Engineer: The target is a PqqD family protein from the Bacillus subtilis group, possibly one domain of it. The site spans a helix rich in lysine and arginine, a neighboring strand and nearby loops.

The target sequence is: MKVKVHKDVIVYEEDGEIILVNMIKNKFYTLDNFSSYIWTKFSEFNDIAKLIDFISGEYKVDKITVKKDIRDFIYDLARVGIVKVYE

The starting nanobody is: EVQLLESGGGLVQPGGSLRLSCAASGRTYNAYALAWFRQAPGKERELVSEISNSGDIDYADSVKGRFTISRDNSKNTLYLQMNSLKPEDTAVYYCNAWIVEDGEADNYWGQGTLVTVSS

Computed backbone of the complex, before any changes:
């Protein structure tokens, strides 16, 4: 699974937190510290399965717990038009 | 449309077994992942087991070795075989399909089936 940032989204960073602006819907979303960390990793991994394995290994957290959190995050971002999701 | 219907829940003694079924219809054959979640009273819904469209299978540590997820593509049905059941497995179990299509990721949920493990 691949996640691509929608071309009409602008990314700001303020005080270590990421702010996402959907320019089409004229809405913005603030990510907490952990969500901001995950966001920075999207470009690094291109493959969500590898991202899940990396986070599980680095934080020593149960893989299925990480998978659930990543699924929820991607679902939320896709629903508000921040990302597009591809197999 | 996607429809998911769970069955097989019930009351069982500790150490017992149950098999849950999820009859799926609609475009679930395109699902990126099929899964079982559960939610105990007063707790967050948790992912119990998942089978991806590539055939990869994952289990929560708390159920590993006791639960087995499987699917029958000819019947479009997802199963969860639950063995060596414990009181802490008491929850409503939900079938889930995660469908990725046209740049979107959508969650579809069944209504849930109650599993109660008590003496």
């Amino acid at each position: 699974m691949k996640v691509k940032v929608h071309k009409d989204v602008i990314v700001y960073e303020e005080d270590g937190e990421i702010i996402l602006v959907n320019m089409i819907k004229n809405k913005f979303y603030t990510l907490d510290n952990f969500s901001s960390y995950i966001w920075t990793k999207f470009s690094e991994f291109n493959d969500i399965a590898k991202l899940i394995d990396f986070i599980s290994g680095e934080y020593k957290v149960d893989k299925i717990t990480v998978k659930k959190d990543i699924r929820d995050f991607i679902y939320d971002l896709a629903r508000v038009g921040i990302v597009k999701v591809y197999e | 449309e996607v429809q998911l219907l769970e069955s097989g829940g019930g009351l069982v003694q500790p150490g017992g077994s149950l098999r849950l079924s999820c009859a799926a219809s609609g475009r679930t054959y395109n699902a990126y992942a099929l899964a079982w979640f559960r939610q105990a009273p007063g707790k967050e819904r948790e992912l119990v087991s998942e089978i991806s469209n590539s055939g990869d299978i994952d289990y929560a540590d708390s159920v590993k070795g006791r639960f087995t997820i499987s699917r029958d593509n000819s019947k479009n049905t997802l199963y969860l075989q639950m063995n060596s059941l414990k009181p802490e497995d008491t929850a409503v179990y939900y079938c889930n399909a995660w469908i990725v299509e046209d740049g979107e990721a959508d969650n579809y949920w069944g209504q849930g089936t109650l599993v109660t493990v008590s003496s």

How do they meet?

Analyst: Every structure and binding change here is a computational prediction, not an observation. Numbering runs sequentially along each chain, without an antibody scheme. The binder's CDR2 and framework face the target helix around K63, K67 and K68, while CDR3 reaches from target R71 and Y75 to the strand at V85.

Engineer: The first step is D58→Y/G103→E. Binder D58 forms salt bridges with target K63 and K67, and binder G103 shares a backbone hydrogen bond with target V85. Is the variant stronger or weaker than the start?

Analyst: Much weaker, by prediction, so the start remains our reference, the best design so far. No reliable placement emerges. Losing a charge and crowding a backbone contact are both plausible causes.

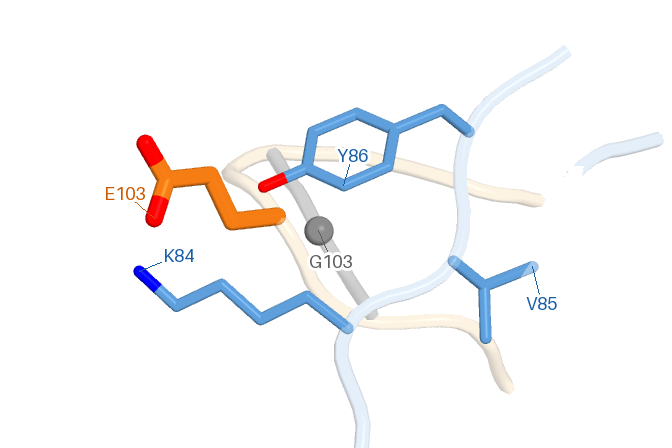
G103→E laid onto the earlier pose, with the old residue gray, the new side chain orange, and target K84, V85 and Y86 blue. These views use one predicted model apiece and draw its polar contacts as dashes; only those that persist from model to model count as bonds in the text.

Engineer: D58→T/G103→A puts smaller residues at those same contacts. What would you anticipate?

Analyst: A steep decline in predicted binding, with no dependable pose. Threonine also lacks the charge, and even alanine restricts the backbone more than glycine. Either could be responsible.

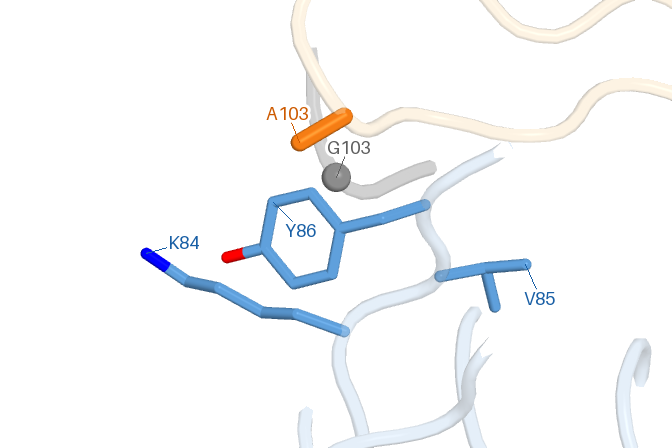
G103→A laid onto the earlier pose beside target K84, V85 and Y86.

Engineer: In CDR3, V100 rests against target V85, Y86 and E87, while N107 hydrogen-bonds to target R71 and touches Y75. Should V100→L/N107→I go into affinity maturation?

Analyst: Yes, it boosts predicted binding and becomes the reference. L100 contacts target M1, V85 and E87. I107 keeps target Y75 but loses the R71 bond, and binder A105 loses its packing with target V85. Leucine's longer reach may help, though the changes aren't separated.

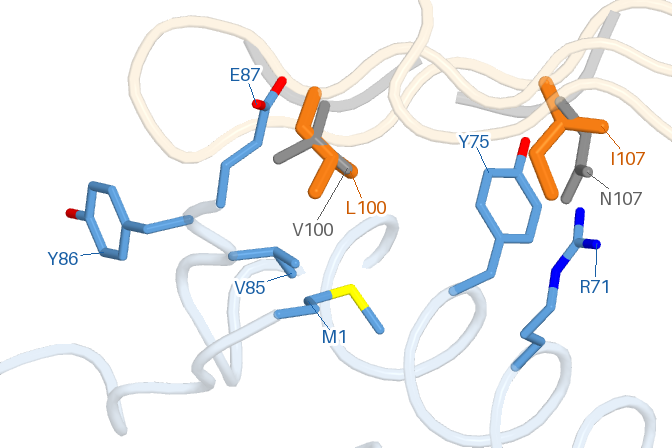
V100→L/N107→I with target M1, R71, Y75, V85, Y86 and E87.

Engineer: D58→Q/Y59→L changes CDR2, where D58 pairs with the target lysines and Y59 grazes target I64. Does it compromise recognition?

Analyst: Yes, severely in the model, which finds no convincing complex. Glutamine can hydrogen-bond but cannot form salt bridges, and losing the tyrosine may contribute too.

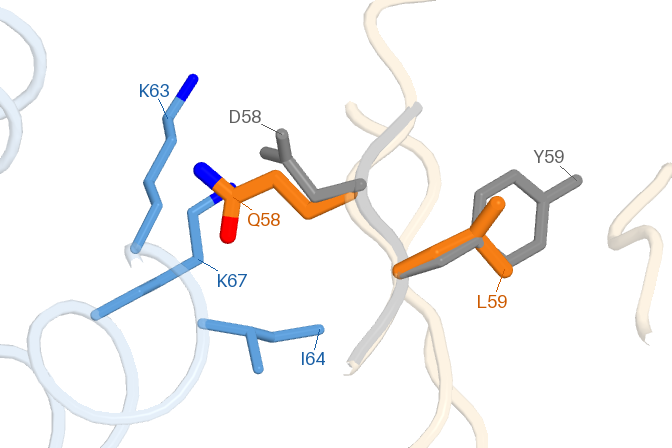
D58→Q/Y59→L laid onto the earlier pose near target K63, I64 and K67.

Engineer: Also in CDR2, E50 forms salt bridges with target K67 and R71, and N53 hydrogen-bonds to target E87. Evaluate E50→Q/N53→Y.

Analyst: It is predicted to fall far below the reference, with no settled pose. Neutralizing an acid between two positive groups is probably costly, but the bulky tyrosine could also interfere.

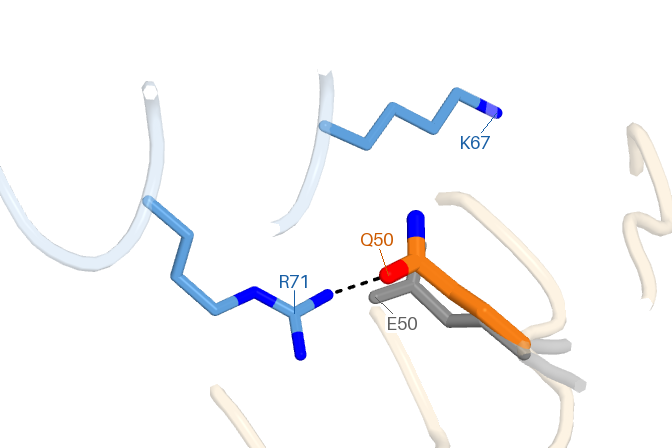
E50→Q with target K67 and R71.

Engineer: E50→A/L100→V removes that acid and shortens the leucine touching target M1, V85 and E87. Does affinity stay intact?

Analyst: No, computed affinity drops sharply and the placement is uncertain. The starting design accommodates valine, so I suspect the missing salt bridges, though this step doesn't isolate them.

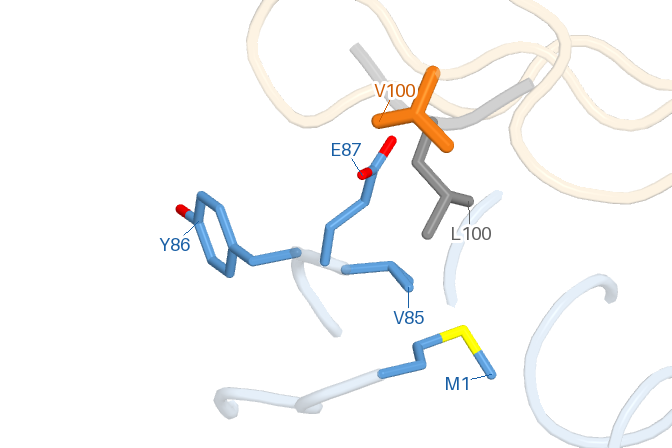
L100→V laid onto the earlier pose beside target M1, V85, Y86 and E87.

Engineer: L100→I/I107→D reshapes that leucine and replaces the isoleucine against target Y75. Stronger or weaker than the reference?

Analyst: Far weaker in the prediction, without a trustworthy pose. Isoleucine branches closer to the backbone and may fit poorly, while aspartate may pay a price for shedding water beside an aromatic ring.

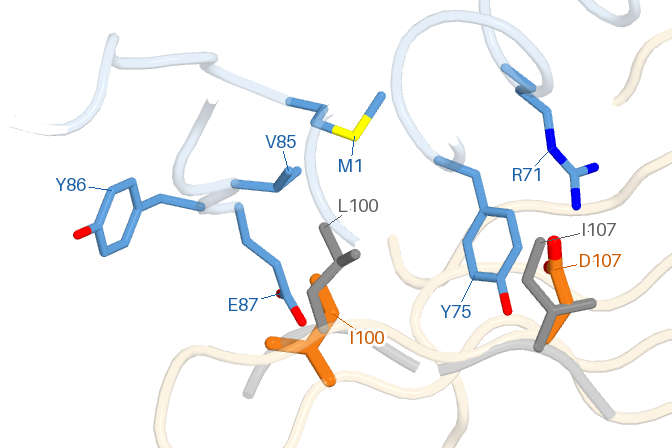
L100→I/I107→D laid onto the earlier pose with target M1, R71, Y75, V85, Y86 and E87.

Engineer: What would you expect from G103→I/I107→Q, at the backbone bond to target V85 and the contact with target Y75?

Analyst: A large decline in modelled binding, with no clear docking arrangement. A branched side chain may keep CDR3 from approaching the strand, although glutamine's share is unknown.

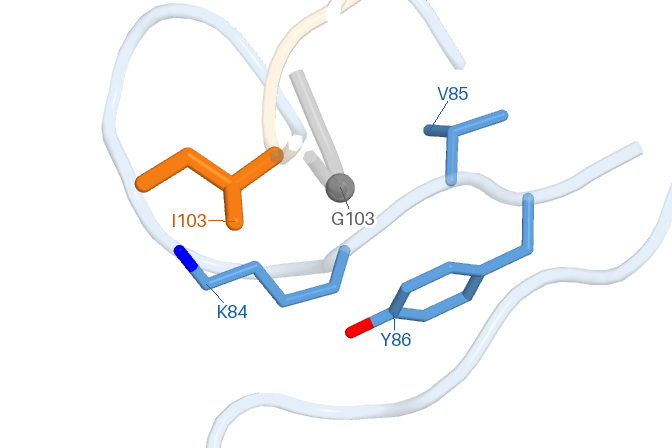
G103→I laid onto the earlier pose near target K84, V85 and Y86.

Engineer: L100→F alone puts a ring where leucine meets target M1, V85 and E87. Should it go forward?

Analyst: No, it badly undermines predicted binding, and the binder cannot be placed reliably. This spot seems to suit a modest aliphatic side chain better than a broad, rigid ring.

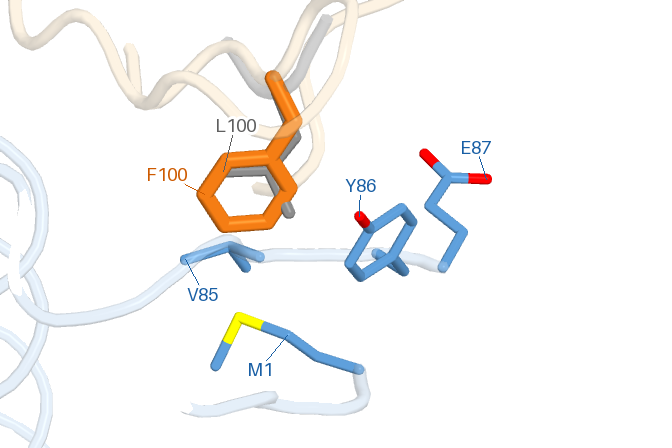
L100→F with target M1, V85, Y86 and E87.

Engineer: Binder E50 pairs with target K67 and R71, and N96 in CDR3 hydrogen-bonds to that same arginine. Does E50→D/N96→V compromise recognition?

Analyst: Yes, predicted recognition suffers greatly, leaving no credible pose. Aspartate keeps the charge but may not reach both partners, and valine's side chain cannot hydrogen-bond. Both could loosen the hold on the arginine.

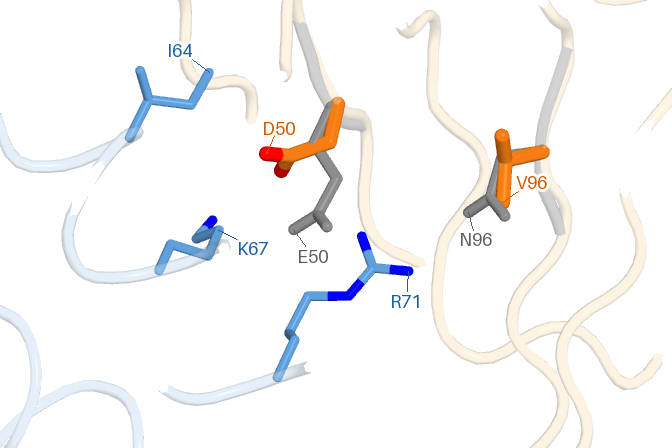
E50→D/N96→V laid onto the earlier pose with target I64, K67 and R71.

Engineer: W98 in CDR3 lies against target M1 and R71. How does W98→L compare with the reference?

Analyst: It is expected to underperform by a wide margin. Leucine only brushes those two residues, the pose shifts, and binder N96 loses its bond to target R71. Leucine probably lacks the flat face that suits methionine and arginine.

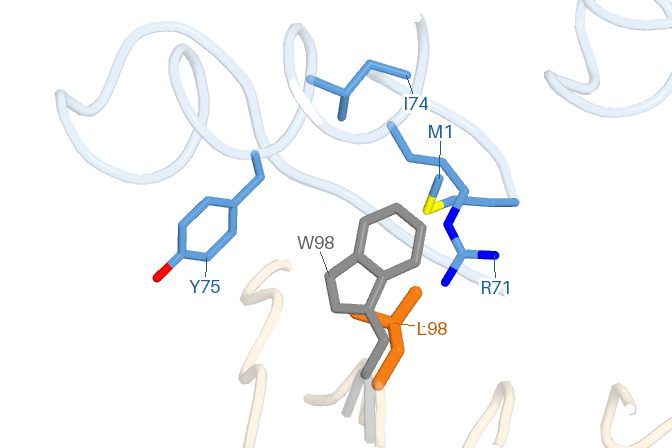
W98→L with target M1, R71, I74 and Y75.

Engineer: Does W98→F, at the same contact with target M1 and R71, leave affinity intact?

Analyst: Predicted affinity actually increases, making this the reference. F98 keeps both contacts, suggesting that an aromatic face matters and a smaller one suffices. However, binder N96 loses its bond to target R71, and binder E50 and D58 lose packing against target K67 and K63 respectively. The contacts alone don't explain the gain.

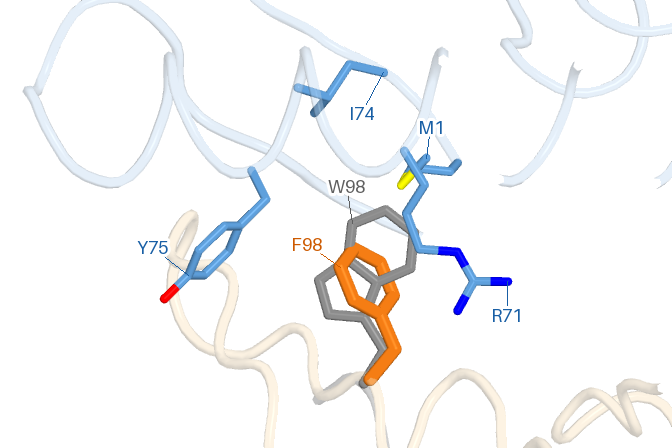
W98→F with target M1, R71, I74 and Y75.

Engineer: Y32 in CDR1 touches target M1 and E87 and hydrogen-bonds to M1's backbone. Binder L100 touches both, plus target V85. Is Y32→K/L100→Y stronger or weaker?

Analyst: Much weaker as modelled, with the pose unresolved. Tyrosine at 100 may be too bulky, as phenylalanine seems to be, while lysine gives up the ring at 32.

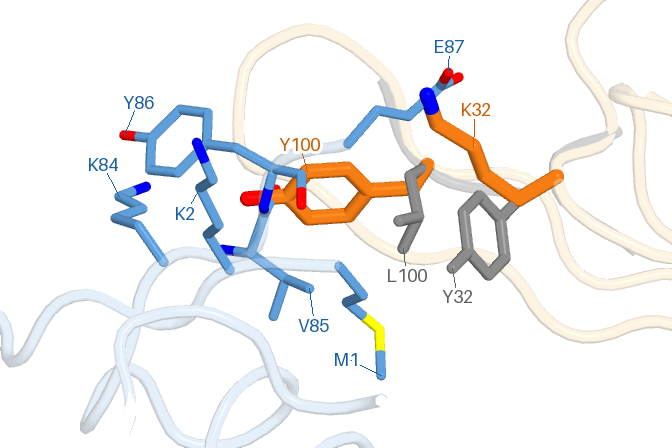
Y32→K/L100→Y laid onto the earlier pose with target M1, K2, K84, V85, Y86 and E87.

Engineer: G103→P changes only the glycine bonded to target V85's backbone. What do you anticipate?

Analyst: A large predicted decline, with no reliable complex. Proline has no backbone amide hydrogen and restricts the loop's shape, either of which could disrupt the pairing. A need for glycine would also fit the glutamate, alanine and isoleucine variants.

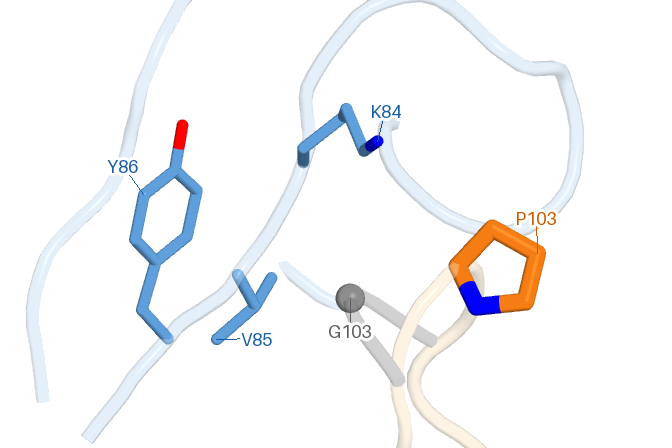
G103→P with target K84, V85 and Y86.

Engineer: L34 in CDR1 has no lasting target contact, and binder I107 rests against target Y75. Should L34→M/I107→N go forward?

Analyst: Yes, computed binding improves, and it becomes the reference. The restored N107 keeps target Y75 and hydrogen-bonds to R71 again. Binder N96 also regains that arginine, and binder E50 its packing with target K67. This polar network may explain the gain, but M34, still without steady target contact, could act indirectly.

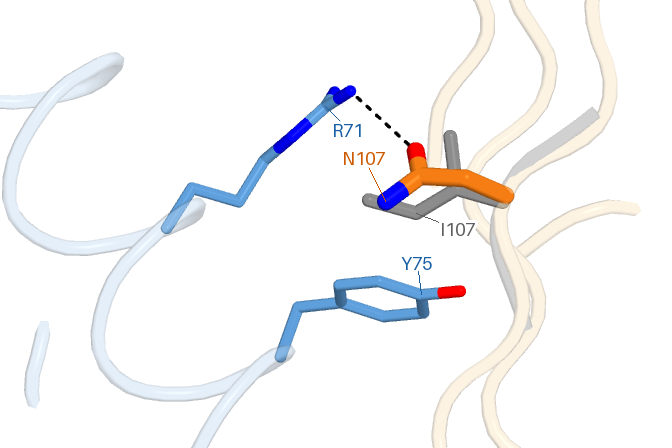
I107→N with target R71 and Y75.

Engineer: A105 in CDR3 only skims target Y75 and A78. Does A105→N compromise recognition?

Analyst: Yes, heavily in the prediction, and no dependable pose remains. Such light contacts don't explain it, though a larger polar residue might crowd the helix or alter the loop.

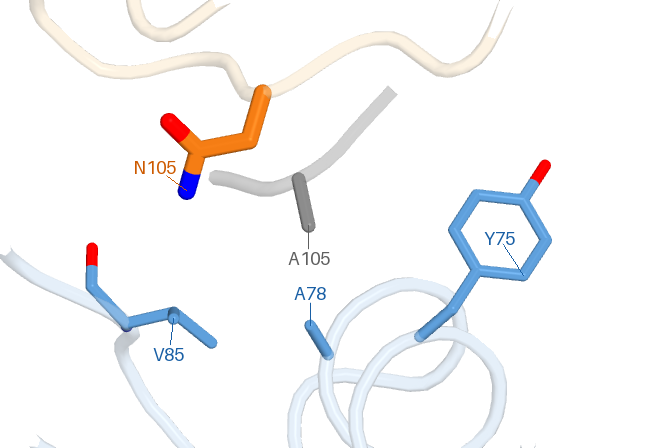
A105→N laid onto the earlier pose near target Y75, A78 and V85.

Engineer: Which design is best overall?

Analyst: The one carrying L34→M/W98→F/V100→L, which is predicted to bind far better than the start.

Its sequence is: EVQLLESGGGLVQPGGSLRLSCAASGRTYNAYAMAWFRQAPGKERELVSEISNSGDIDYADSVKGRFTISRDNSKNTLYLQMNSLKPEDTAVYYCNAFILEDGEADNYWGQGTLVTVSS

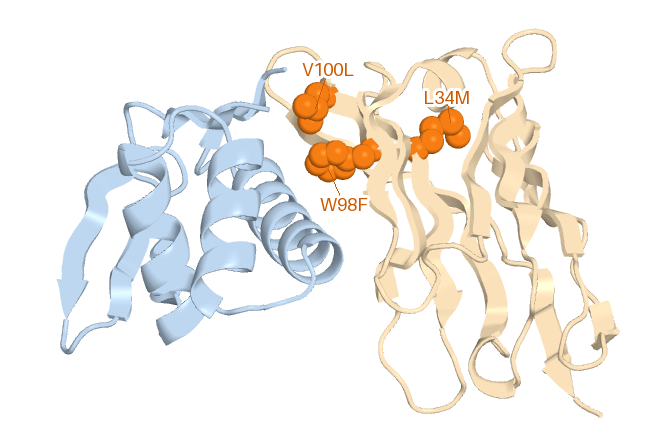
The final complex, with the target pale blue, the binder pale orange and side chains that differ from the start as orange spheres.

Engineer: What does this target want from a binder?

Analyst: The predictions favor acids facing the basic helix: binder E50 for target K67 and R71, and binder D58 for target K63 and K67, although both are only altered alongside other changes. Framework F37 and L47 supply nonpolar packing along that helix. Binder N96 and N107 offer hydrogen bonds to target R71, while binder Y32 and N53 engage the target's chain ends.

In CDR3, they favor a compact aromatic at 98 against target M1, R71 and Y75, leucine at 100, glycine at 103 beside the strand, and a small residue at 105. Single changes argue against leucine at 98, phenylalanine at 100, proline at 103 and asparagine at 105. Paired changes also caution against neutralizing the CDR2 acids or shortening binder E50.